# A helical minibinder on the strands and loops of a DUF192 domain

The site on this bacterial DUF192 domain-containing protein posed a problem of mixed chemistry. Aromatic and aliphatic side chains lay among acidic residues and exposed backbone, so a binder had to cover greasy surface without stranding polar groups. The starting design was a helical minibinder of 84 residues.

Target sequence: MLLVLFLQLEKIEINNKILYVEIADNDQKRTLGLMFRKYLPDSMGMLFIFDSSGIYPFWMKNTYIPLSIAFIDENYKIIDIFDLEPLDETSIFPLKKFRYALEVNRNWFKRNNIKVGDKVKFLFLK

Starting binder sequence: MKNQVERVAEKYNLTLLEAFEAIQEGYEEALENASRGEKLRIIENYAKLYEKLIKKVEDEEEKKKIEEAYKETKGELIKLYKES

Predicted structure:
């Protein structure tokens, strides 16, 4: 029970699908990301929140879980989706500025028919 | 496994030169947004990406343009690092 209380889980919705996300909203959390994790439930992901719209590099250093990432602009629109290879230390970023990024299990966006242009609802904001 | 430039080229239907040029602005902005320790890693990753890319380019004129773009951007990244 105590370990569960350290997780900040929030709820988002994309294309009528609910996802429970850990929030990475500071440098320490964003740098750690999903590193060292061996498993991510399909109902969960990680939402990266940046202080301003910009280009921020992502990589899979020390990250074992096959992931997909959606880059989301300040209007909550998905502007690009990439697949991320485990342990790949190559820097990845889209060609357009973004404010948020969402990491999920590999193919989760495809399986849920989520595409570039779709809007993300942050159900924890209001 | 394809490198970042090849993935961008395929995804956006670009030449390798166009893709390489398109990501250079991202590297510059990413370096500005990074902590001091991460800034050097970004410069190293950029150099490593260039080395992998140039081995796959066959056209000599395109190779020269990529080399020119690389030298210019690496110089700017180093300048931004020293000014940070």

Nothing was tested at the bench, and all structures and binding effects here came from computation. Each design was compared with its parent, the best design up to that point. Mutations always refer to the binder.

## Helix 2 and the loop around target I55

The first design carried N33G. On helix 2, N33 had hydrogen-bonded to the backbone of target I55 and rested against Y56. The mutation likely made the binder looser than its parent, and it was dropped. No reliable bound structure emerged. Glycine could supply neither side-chain contact, and its flexibility may also have unsettled the helix.

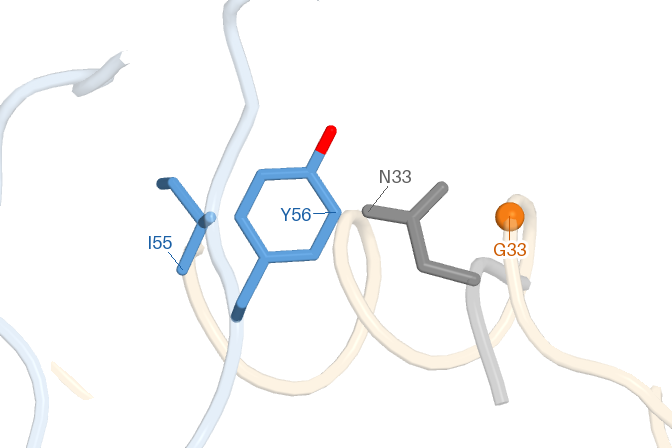
N33G beside target I55 and Y56, with the old side chain in gray, the new one in orange and target residues in blue. Here and below, any dashes link polar atoms that lie close in one sampled model; the discussion ignores those that don't recur across predictions.

E29L altered the preceding turn, where E29 had lain against target G54 and I55 and hydrogen-bonded to the I55 backbone. It was predicted to weaken binding and was set aside. The model could not place this binder with confidence. Leucine offered only hydrocarbon at an edge that may have preferred a polar group.

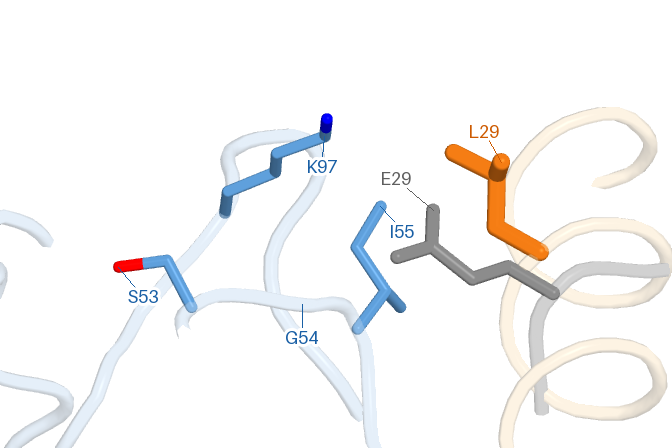
E29L with target S53, G54, I55 and K97.

## Helix 1 and the flanks of the site

R7Q replaced a helix 1 arginine that had formed a salt bridge with target D88. The variant's predicted grip was tighter than before, and it became the parent. Q7 lay against target F82 and D83 and hydrogen-bonded to the D83 backbone. The binder shifted, bringing its Q4 and V8 onto target F82 and its E29 against target K97, while E29 lost its backbone hydrogen bond. The shorter, neutral side chain plausibly let helix 1 settle along the strand.

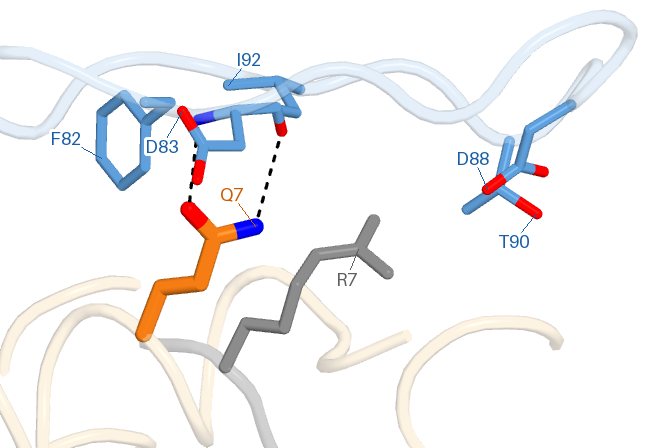
R7Q with target F82, D83, D88, T90 and I92.

E29K reversed the charge of a residue that now touched target I55 and formed a salt bridge with K97. It likely made a far looser binder, with no dependable pose, and was discarded. Lysine would have faced another positive charge. Both substitutions tried here removed the carboxylate, suggesting that this edge suited an acid, with repulsion perhaps adding to the cost of lysine.

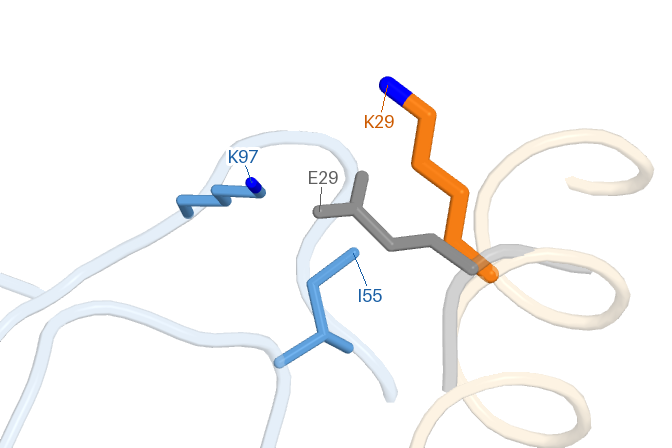
E29K with target I55 and K97.

On helix 3, K48S shortened a lysine that had only grazed target E89 and T90. It had essentially no effect on predicted binding, so the parent stayed. S48 hydrogen-bonded to target T90, and binder I23 picked up target L95. An exposed hydrogen bond often gains little, because it replaces bonds to water.

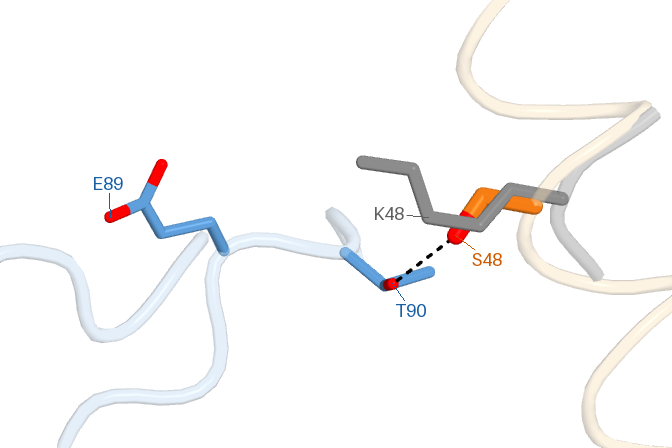
K48S with target E89 and T90.

The next design combined M1Q+Q4N+K48Y. Binder M1 had rested on target E85, Q4 had packed against F82 and I92 while hydrogen-bonding to the F93 backbone, and K48 had skimmed E89 and T90. The computed grip was far looser than before, and all three mutations were abandoned. No trustworthy complex was obtained. Asparagine may have been too short to reach the backbone, but the loss could not be assigned to any one mutation.

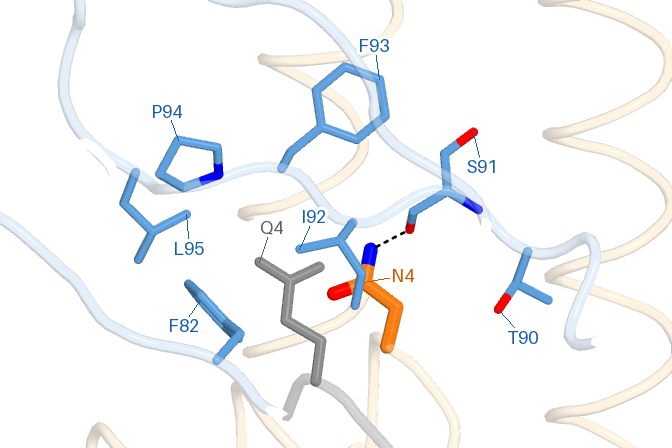
Q4N with target F82, T90, S91, I92, F93, P94 and L95.

Q4H changed that same glutamine alone, at its seat on target F82, I92 and the F93 backbone. It likely made the binder tighter and was carried forward. H4 kept those contacts, added packing on F93 and hydrogen-bonded to the S91 backbone as well. Binder K11 and Y12 also gained packing, although A30 and I42 left target F93. The imidazole seemed to suit this spot by offering a flat face to hydrophobic side chains and ring nitrogens to the backbone.

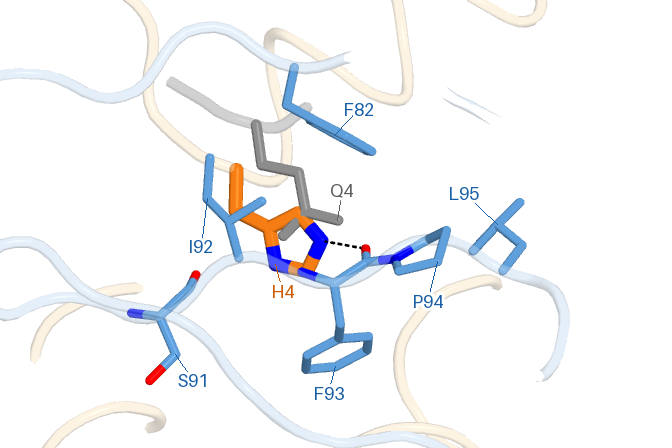
Q4H with target F82, S91, I92, F93, P94 and L95.

## The surface around target P57 and F93

A30I enlarged a helix 2 alanine that had touched only target P57. It improved predicted binding and entered the parent. I30 spanned target I55, P57 and F93, probably filling hydrophobic space that a methyl group had left open. The salt bridge from binder E29 to target K97 disappeared, so that pairing was evidently dispensable.

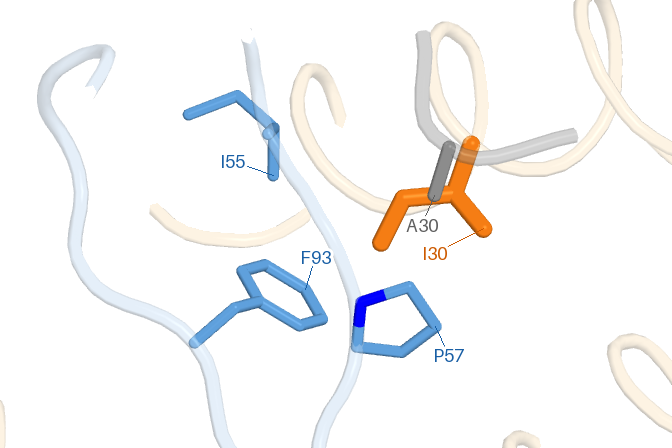
A30I with target I55, P57 and F93.

N45A trimmed a helix 3 asparagine that by then only brushed target W59, E89, T90 and S91. The variant's modelled grip was far looser than before, and N45 was retained. The bound arrangement became uncertain. Such light contacts did not explain so large a loss, although the amide's hydrogen bond to target S91 in the starting design hinted at a polar role.

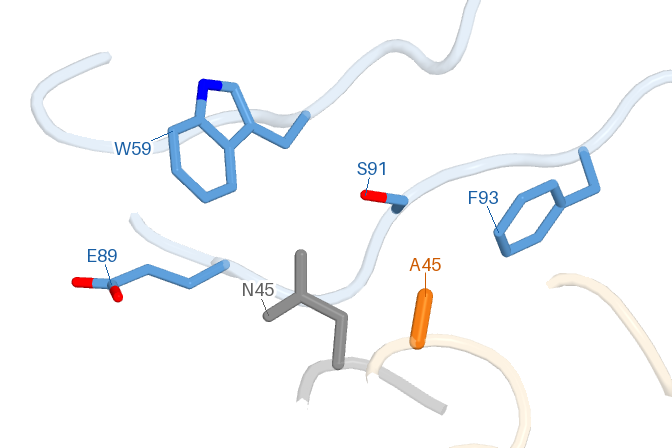
N45A with target W59, E89, S91 and F93.

V8S+A22M+G26L changed helices 1 and 2 together. Binder V8 had sat on target F82, A22 had sat on L95, and G26 had scarcely reached F93. The combination likely made a far looser binder and was not kept. It yielded no convincing pose. Serine removed hydrophobic surface, while methionine and leucine may have crowded a close approach, but their separate effects were unknown.

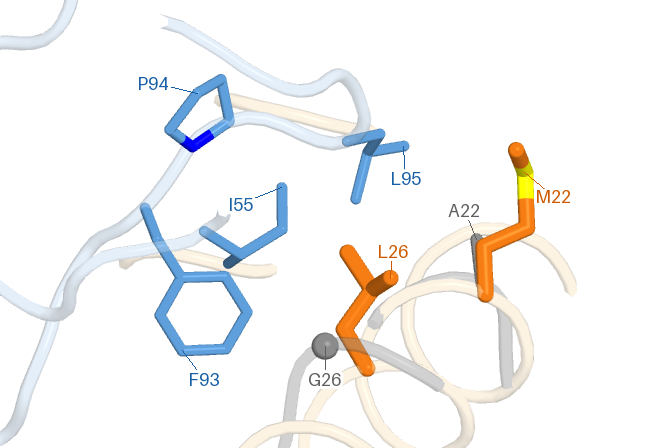
G26L and A22M with target I55, F93, P94 and L95.

I30F put an aromatic ring where isoleucine had spanned target I55, P57 and F93. It was predicted to weaken binding greatly, so isoleucine stayed. F30 still met P57 and F93 but lost I55. Binder V8 and I42 gained contacts, yet H4 and I23 lost their packing on target F93, and H4 lost its bond to the S91 backbone. The space apparently had room for more than alanine, but a rigid ring disturbed the neighboring contacts.

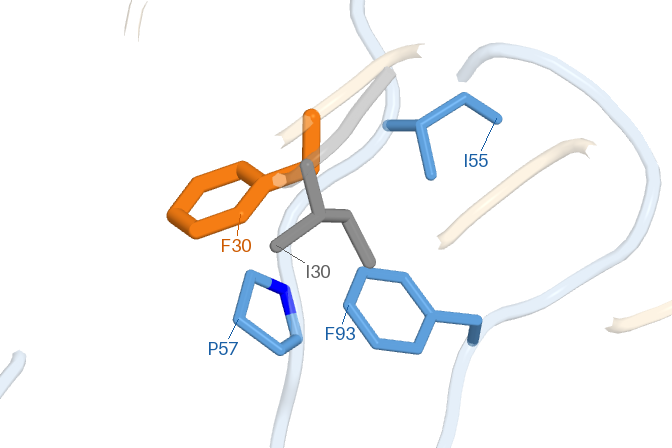
I30F with target I55, P57 and F93.

## The rims at target D80 and T90

Y12K+L49G altered opposite sides of the interface. On helix 1, Y12 had hydrogen-bonded to target D80 and leaned on L95, while L49 on helix 3 had hardly touched T90. The predicted grip was tighter than before, and both mutations were kept. K12 held on to L95 without the D80 bond, G49 remained marginal, and binder K11 lost its packing on target F82. These contacts did not account for the gain, and neither mutation was tested alone.

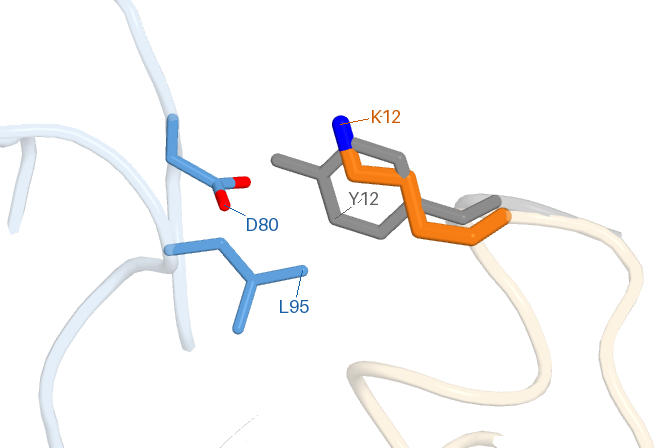
Y12K with target D80 and L95.

K48M returned to the lysine at the fringe of target E89 and T90. It likely left the binder neither tighter nor looser, and the parent was unchanged. M48 packed against target E89, and binder N45 hydrogen-bonded to the E89 backbone. The added packing may merely have offset the loss of a positive charge near an acidic loop.

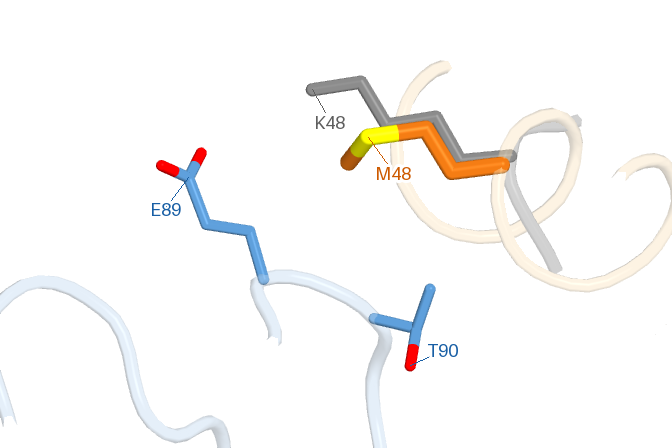
K48M with target E89 and T90.

G49Q restored a side chain where glycine had made only glancing contact with target T90. It weakened computed binding and was dropped. Q49 did hydrogen-bond to the target S91 backbone, but the bond may not have repaid the cost of fitting a larger, flexible side chain there.

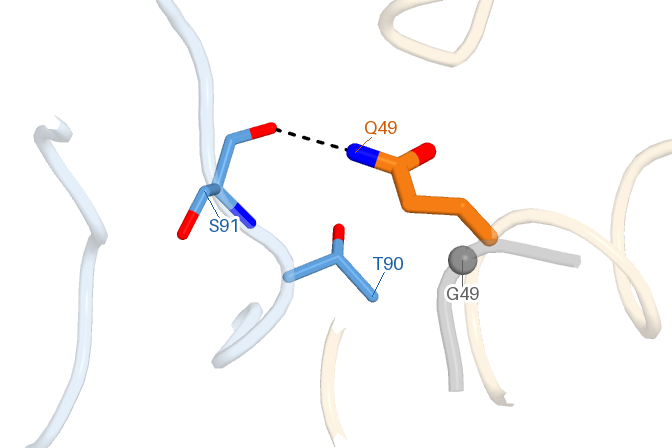
G49Q with target T90 and S91.

The following design was S35P+K48M+G75A. Neither S35, in a binder loop, nor G75, on helix 4, had touched the target consistently, and K48 still only grazed target E89 and T90. This variant's modelled grip was tighter than before, making it the parent. M48 packed against both E89 and T90, and binder N45 again bonded to the E89 backbone, while P35 and A75 made no lasting target contact. Since K48M alone had been neutral, the gain seemed to need at least one of the other mutations. Proline can stiffen a loop and alanine can stabilize a helix, but neither contribution was isolated.

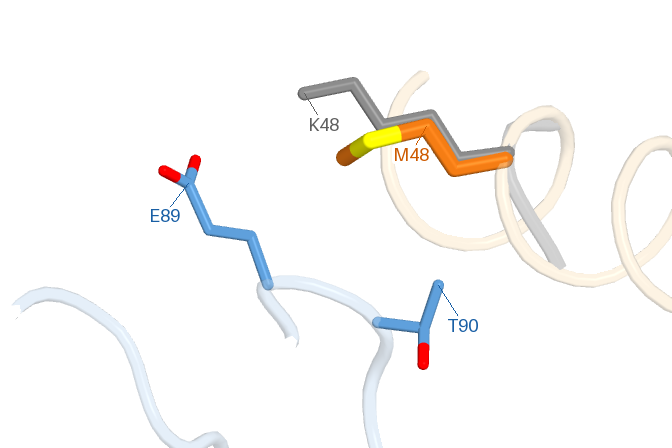
K48M with target E89 and T90.

M48H exchanged the methionine lying across target E89 and T90 for histidine. It likely made the binder looser than its parent and was not adopted. H48 kept T90 but lost E89. With lysine, serine and methionine all tolerated, the position seemed to accommodate small or flexible side chains more readily than a ring.

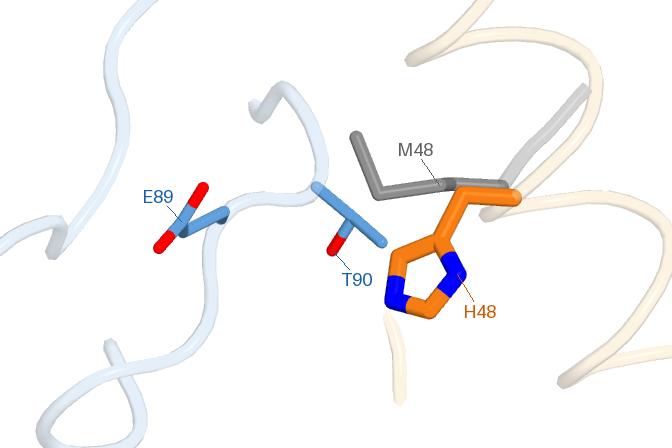
M48H with target E89 and T90.

## What this target wants

The best design overall was the one made by S35P+K48M+G75A, which also inherited Q4H+R7Q+Y12K+A30I+L49G. Its interface was modelled with confidence, and it was predicted to bind far better than the starting design.

Final binder sequence: MKNHVEQVAEKKNLTLLEAFEAIQEGYEEILENAPRGEKLRIIENYAMGYEKLIKKVEDEEEKKKIEEAYKETKAELIKLYKES

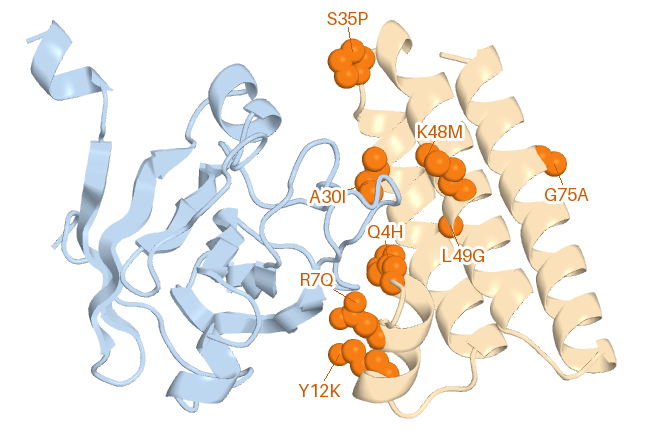
The final complex, with the target in pale blue, the binder in pale orange and side chains that differ from the start as orange spheres.

The predictions favored a helix 1 that combined packing with backbone recognition. Histidine at binder position 4 covered target F82, I92 and F93 while bonding to the S91 and F93 backbone, and neutral glutamine at 7 engaged the D83 backbone. Binder V8 and K11 also covered target F82, with K11 pairing with D80.

On helix 2, the predictions favored a branched aliphatic residue at 30 against target I55, P57 and F93, with binder I23 and Y27 also covering F93 and A22 meeting L95. They supported keeping glutamate at 29 and asparagine at 33. On helix 3, they favored asparagine at 45 beside the target E89 backbone, a small or flexible residue at 48, and glycine over glutamine at 49. Binder R41 on target W59 and K52 paired with target D88 completed that side, though neither was varied.

The predictions argued against rings at 30 and 48, leucine or lysine at 29, and stripping the amides from 33 or 45. They also cautioned against judging a mutation by its new hydrogen bonds, since those at 48 and 49 brought no computed gain.